User: The target is a beta-lactamase-inhibitor-like PepSY-like domain-containing protein from Chitinophagaceae.

Target sequence: MKNVILTCIASLVVVAQLSAQQTGRPVITDNLQSMQMNALPVSKIHVKAMRDFLKRDKPAANAEWMIVENGFVVKYTDKNNSHCRSVYNSRGQFSYTIKQYYESNMPRDVRGMVKSQYYDFTITLVEEIITPLRPLVYVVHLEDANTLKNIRISDREMEVKDEYKRNWPK

Starting nanobody, numbered sequentially along the chain: EVQLVESGGGLVQPGGSLRLSCAASDYTLVLYPRGWYRQAPGKGREFVAAISPAGYTKYADSVKGRFTISRDNSKNTVYLQMNSLRAEDTAVYYCAAGSPSRRSMDYWGQGTQVTVSS

All structures and binding effects here are computational predictions, not measurements.

Should I prioritize Y27->E + A54->H + K58->W when choosing which binders to make?

Advisor: No, predicted binding falls sharply. In the starting binder, Y27 rests on target H83, A54 on target T122 and E143, and K58 on target W168. The variant has no reliable placement, so the cause is unclear, though histidine may crowd alanine's spot.

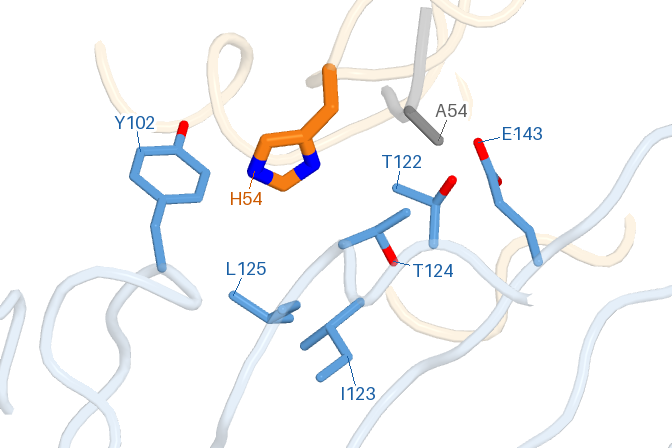
A54->H, old side chain gray and new orange, with target residues including T122 and E143 in blue. In every panel, a dashed line is a polar contact in that particular model; only those that persist from model to model count as bonds in the text.

User: Characterise the binding outcome of L31->N.

Advisor: Predicted binding improves, making this the best design so far. Leucine lies against target L125 and H141. Asparagine keeps the L125 contact and hydrogen-bonds to target T124 and H141, suggesting that this patch rewards a polar partner. The binder shifts, and its P33 leaves target P169.

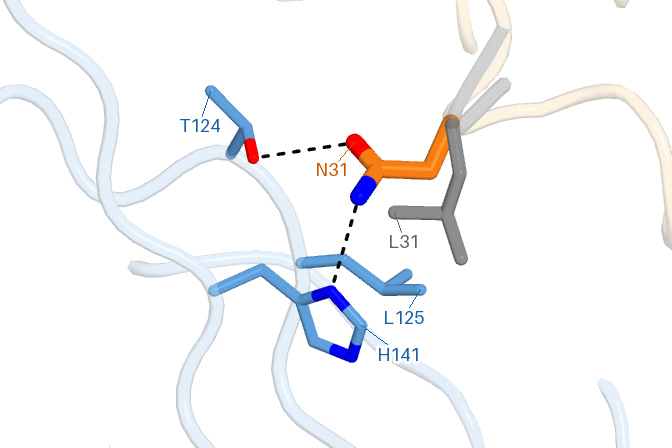
L31->N beside target T124, L125 and H141.

User: If Y27->R + S52->D + T57->V were added, would binding suffer?

Advisor: Yes, it is predicted to suffer badly, with no dependable pose. Beforehand, binder Y27 contacts target H83, S52 hydrogen-bonds to target E143, and T57 grazes target W168. Aspartate might repel E143, but no mutation is tested alone.

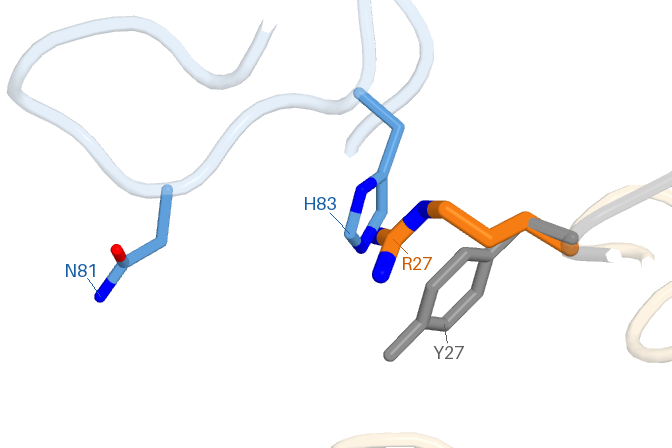
Y27->R overlaid on the earlier pose, near target N81 and H83.

User: Would V30->T + N31->L + R103->D bind any differently from the best design so far?

Advisor: Yes, more weakly in the prediction. Threonine only skims target Y102 and L125, where valine packs, and leucine gives up both of asparagine's hydrogen bonds. Aspartate keeps the backbone bond to target K170 but loses arginine's contact with target N167. The pose moves, and any of these losses could matter.

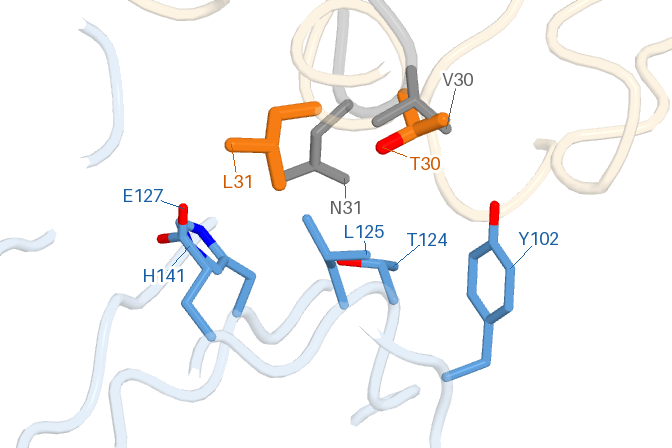
N31->L and V30->T near target Y102, T124, L125 and H141.

User: T28->I + A50->S + R103->E: keep or toss?

Advisor: Toss; modelled binding worsens. Binder position 28 has no steady contact either way. In a shifted pose, serine loosens alanine's packing against target W168, perhaps because a hydroxyl suits that ring less well. Glutamate, like aspartate, holds target K170 through the backbone but loses target N167.

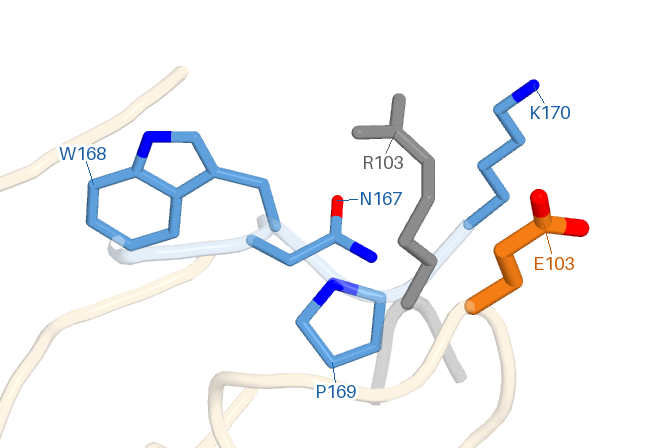
R103->E beside target N167 through K170.

User: Could you tell me whether N31->S + P53->R + Y56->Q improves affinity?

Advisor: No, expected affinity drops steeply, and no convincing complex emerges. The mutations replace the binder's hydrogen-bonding N31, its P53 against target T124, and its Y56, which spans target E143, D144, A145, R166 and W168. Losing that broad aromatic contact is a plausible cause, though unproven.

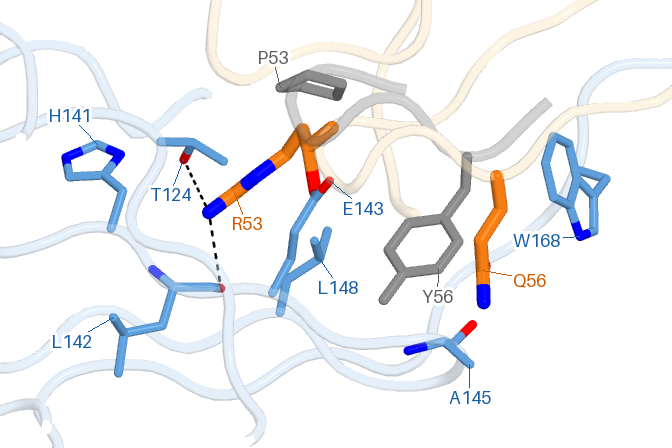
Y56->Q and P53->R near target T124, E143, A145 and W168.

User: Should I prioritize T28->K + S52->R + T57->S?

Advisor: No, computed binding falls. Arginine replaces serine's hydrogen bond to target E143 with a salt bridge and bonds to the backbone of target D144 and A145. However, it also approaches the positive target R166 and the pose changes, which may outweigh those gains. Binder positions 28 and 57 still make little or no contact.

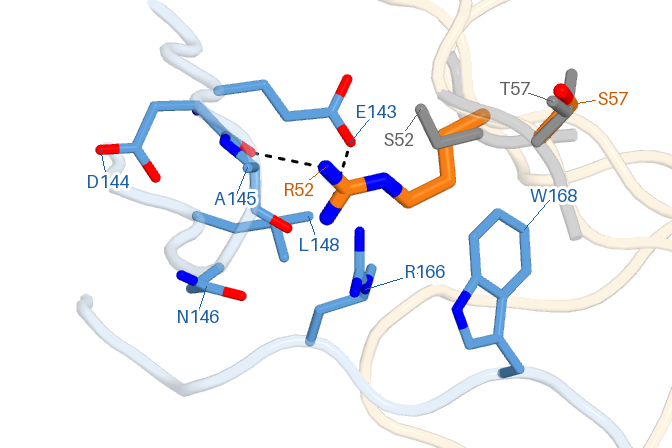
S52->R and T57->S near target E143, R166 and W168.

User: What is the binding outcome of Y27->T + S52->N + R103->N?

Advisor: Severely impaired binding is predicted. The original residues engage target H83, E143, N167 and K170, so several parts of the interface change together. Without a trustworthy pose, the damage cannot be apportioned.

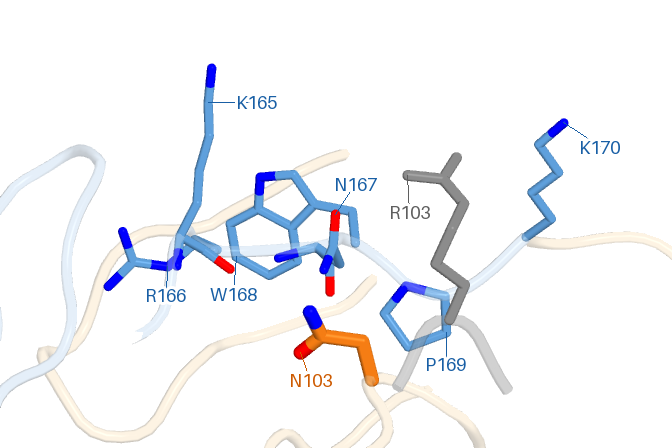
R103->N overlaid on the earlier pose, near target N167 and K170.

User: Would binding suffer with S104->R?

Advisor: No, it is predicted to hold about steady. The pose shifts, but either side chain merely brushes target P169, so the added charge appears to find no partner. The best design so far keeps serine.

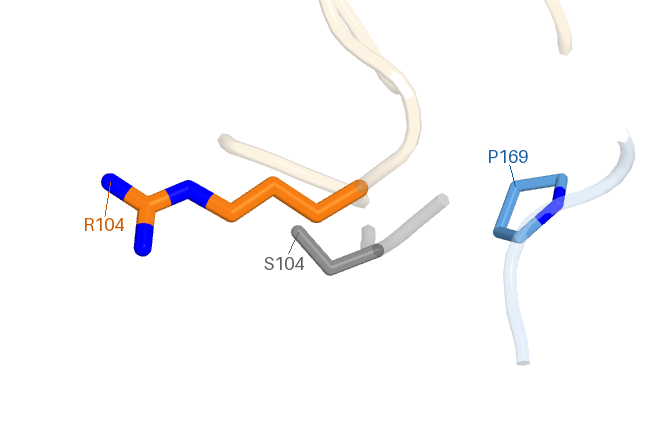
S104->R beside target P169.

User: Would V30->L + P33->I + R102->G bind any differently?

Advisor: Yes, more strongly as modelled, and all three carry forward. Leucine retains valine's contacts with target Y102 and L125. Isoleucine reaches target R166, W168 and P169, where proline has no steady contact. Glycine, like arginine, hardly touches the target.

As the binder resettles, its Y37 bonds to the backbone of target P169, and its P100 and S101 backbones bond to target N167, while its N31 leaves target L125. Added hydrophobic packing and a more flexible CDR3 loop may both help.

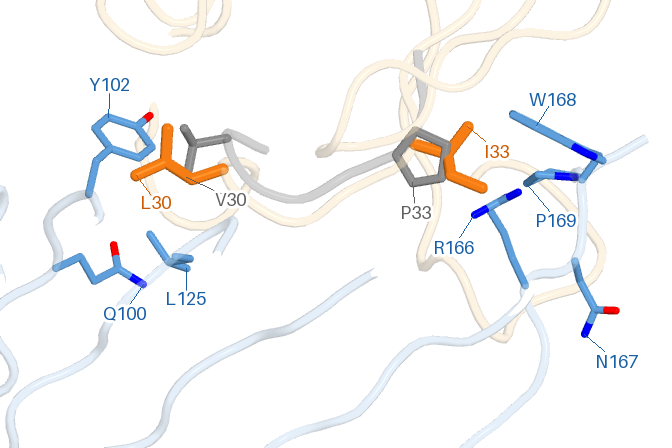
V30->L and P33->I with target Y102, L125, R166, W168 and P169.

User: Keep or toss P53->L + A54->Q + P100->L?

Advisor: Toss; predicted binding is far worse, and the placement is uncertain. Binder P53 and A54 sit against target T124, T122 and E143, while binder P100 meets target L148 and N167. Removing two prolines could loosen the loops, and glutamine may be too large at 54.

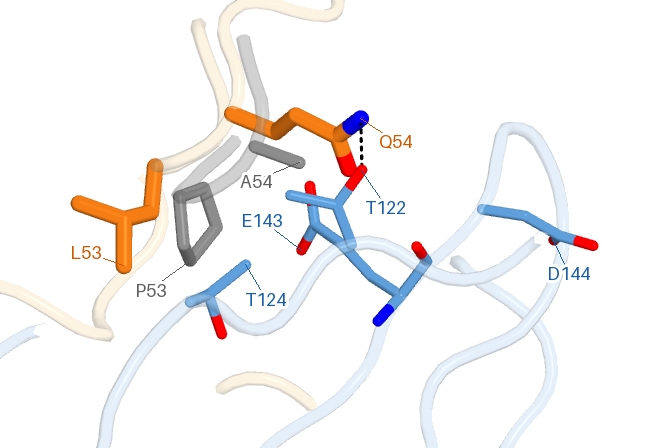
A54->Q and P53->L near target T122, T124 and E143.

User: Does P53->R + S101->T + S104->R improve affinity?

Advisor: Yes, predicted affinity improves, and this becomes the best design so far. Binder R53 keeps proline's contact with target T124 and adds packing and a hydrogen bond to target Y102. Binder L30 gains target H83 and Q100, plus a backbone bond to Y102.

Threonine stays on target Y164 but loses the bond to target N167, and binder R104 remains peripheral. Other losses include binder D26's salt bridge to target K75 and binder Y56's bond to target A145. The gains around Y102 plausibly outweigh them, though R53 also appears in an earlier, much poorer combination.

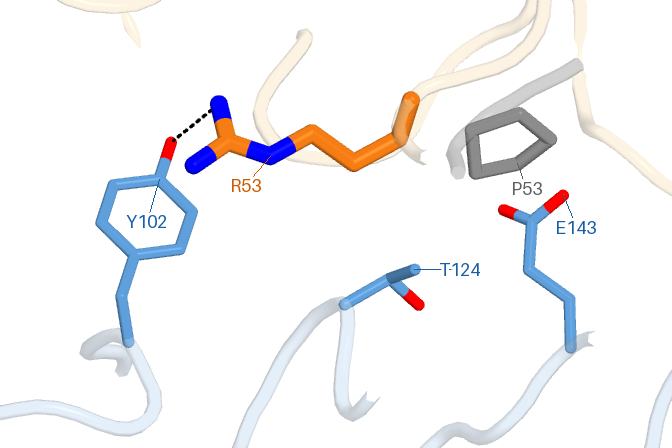
P53->R beside target Y102, T124 and E143.

User: Is T28->S + N31->L + I51->R worth prioritizing?

Advisor: No, expected binding falls. Leucine touches target H141 but cannot replace asparagine's hydrogen bond to it, and binder L30 loses its hold on target Y102. Binder positions 28 and 51 make little contact before or after, so suspicion falls on position 31.

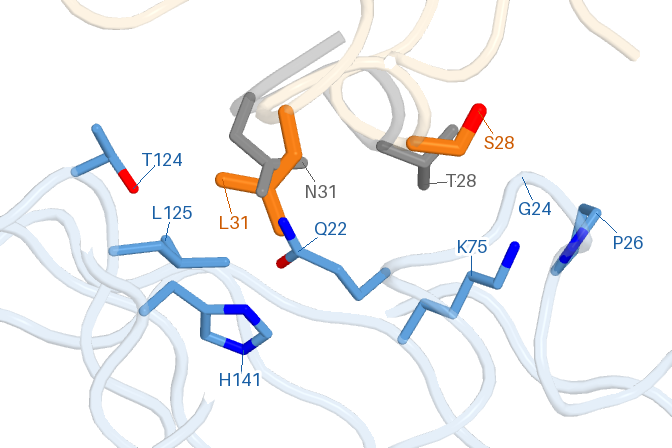
N31->L and T28->S with target K75, T124, L125 and H141.

User: Characterise binding with T28->S + L29->I + N31->L.

Advisor: Computed binding is impaired. Binder S28 and I29 have no stable target contact. Leucine covers target T124, L125 and H141, yet the hydrogen bond is gone again. The pose shifts, and binder L30 loses target H83, Q100 and its bond to target Y102. New contacts with target R166 apparently fail to compensate.

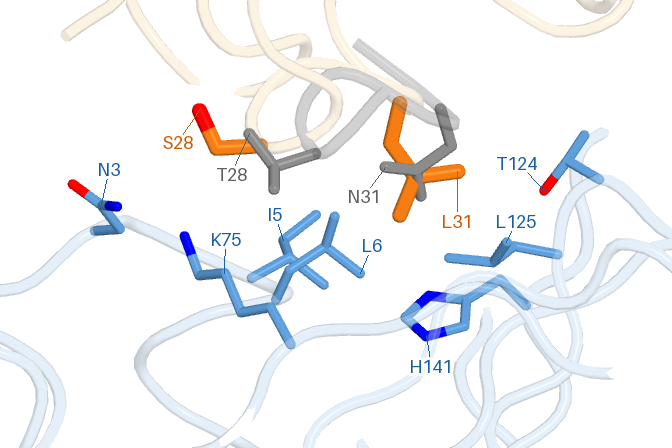
N31->L and T28->S with target residues including K75, L125 and H141.

User: Would binding suffer with N31->L alone?

Advisor: Yes, the predicted loss is large. Packing replaces the hydrogen bond to target H141, and neighbouring binder L30 loses the same contacts as in the previous variant. This isolates asparagine's value and suggests that it also positions the loop. The contacts do not explain why the combinations containing leucine lose less.

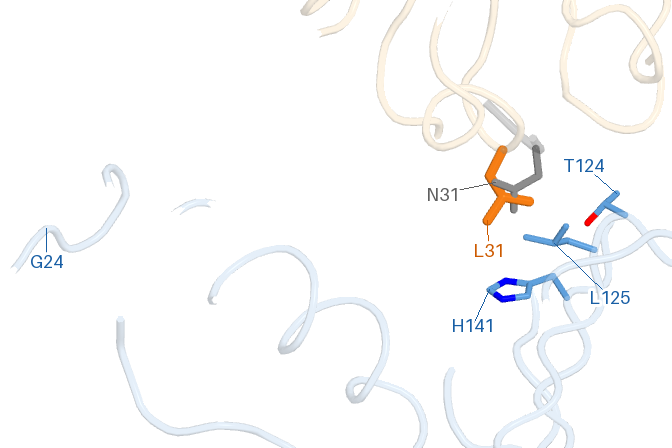
N31->L beside target T124, L125 and H141.

User: Would R53->E + T57->N + R103->T bind any differently?

Advisor: Yes, far more weakly by prediction, with no credible pose. Binder T57 only grazes target W168, and binder R103 holds target K170 through its backbone. Position 53 is the likelier culprit, since glutamate removes arginine from target Y102 and puts negative charge near target E143.

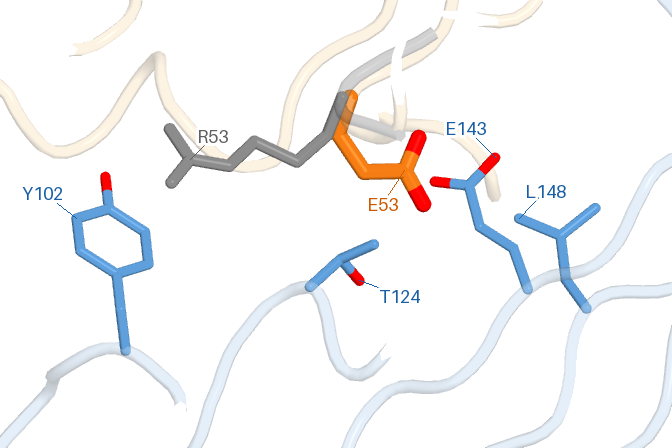
R53->E overlaid on the earlier pose, near target Y102, T124 and E143.

User: A54->E: keep or toss?

Advisor: Toss; modelled binding worsens greatly, and the binder cannot be placed reliably. Alanine fits against target T122 and E143, with its backbone hydrogen-bonded to E143. Glutamate probably adds both crowding and repulsion. Crowding would also fit the poor variants carrying histidine or glutamine here.

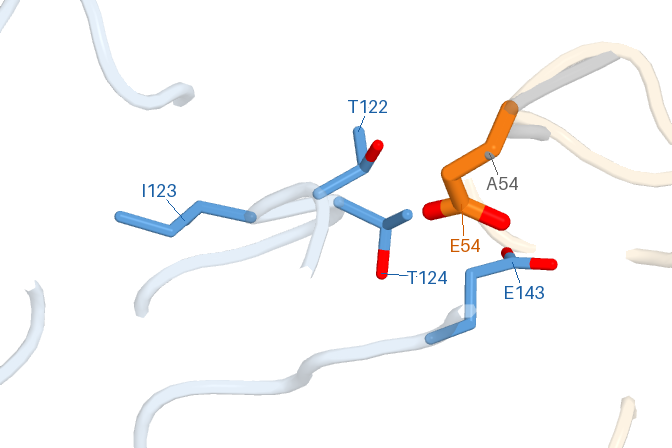
A54->E overlaid on the earlier pose, near target T122 and E143.

User: Can you tell me whether G102->A improves affinity?

Advisor: No, predicted affinity is about the same, so glycine stays. Both residues only skim target N167 and P169. Binder P100 loses its contact with target L148 at no evident cost.

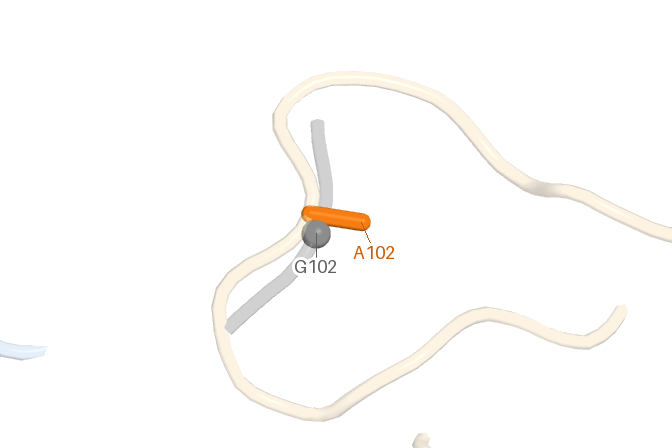
G102->A, with no target residue close enough to draw.

User: Which design is best overall?

Advisor: It carries V30->L + L31->N + P33->I + P53->R + S101->T + R102->G + S104->R. Its predicted binding is far better than the starting design's, and its interface is modelled with confidence.

Final sequence: EVQLVESGGGLVQPGGSLRLSCAASDYTLLNYIRGWYRQAPGKGREFVAAISRAGYTKYADSVKGRFTISRDNSKNTVYLQMNSLRAEDTAVYYCAAGSPTGRRMDYWGQGTQVTVSS

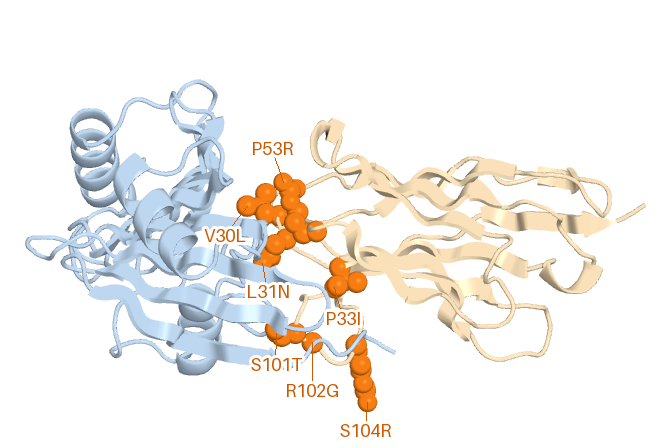
The final complex, target pale blue and binder pale orange, with side chains that differ from the start as orange spheres.

User: What does this target want from a binder?

Advisor: The predictions most clearly favor asparagine at binder position 31, hydrogen-bonding to target H141, and a small alanine at 54 against target T122 and E143. Single mutations support both.

With support only from combinations, they favor binder L30 and R53 around target Y102, Y27 on target H83, and a small, neutral S52 bonding to target E143. Target W168 is best surrounded by the binder's nonpolar I33 and A50 and aromatic Y56. Binder positions 102 and 104 tolerate the swaps tried alone.

The predictions argue against leucine at 31, bulk at 54, and acidic side chains near target E143. Extra contacts, even a salt bridge, do not guarantee better predicted binding.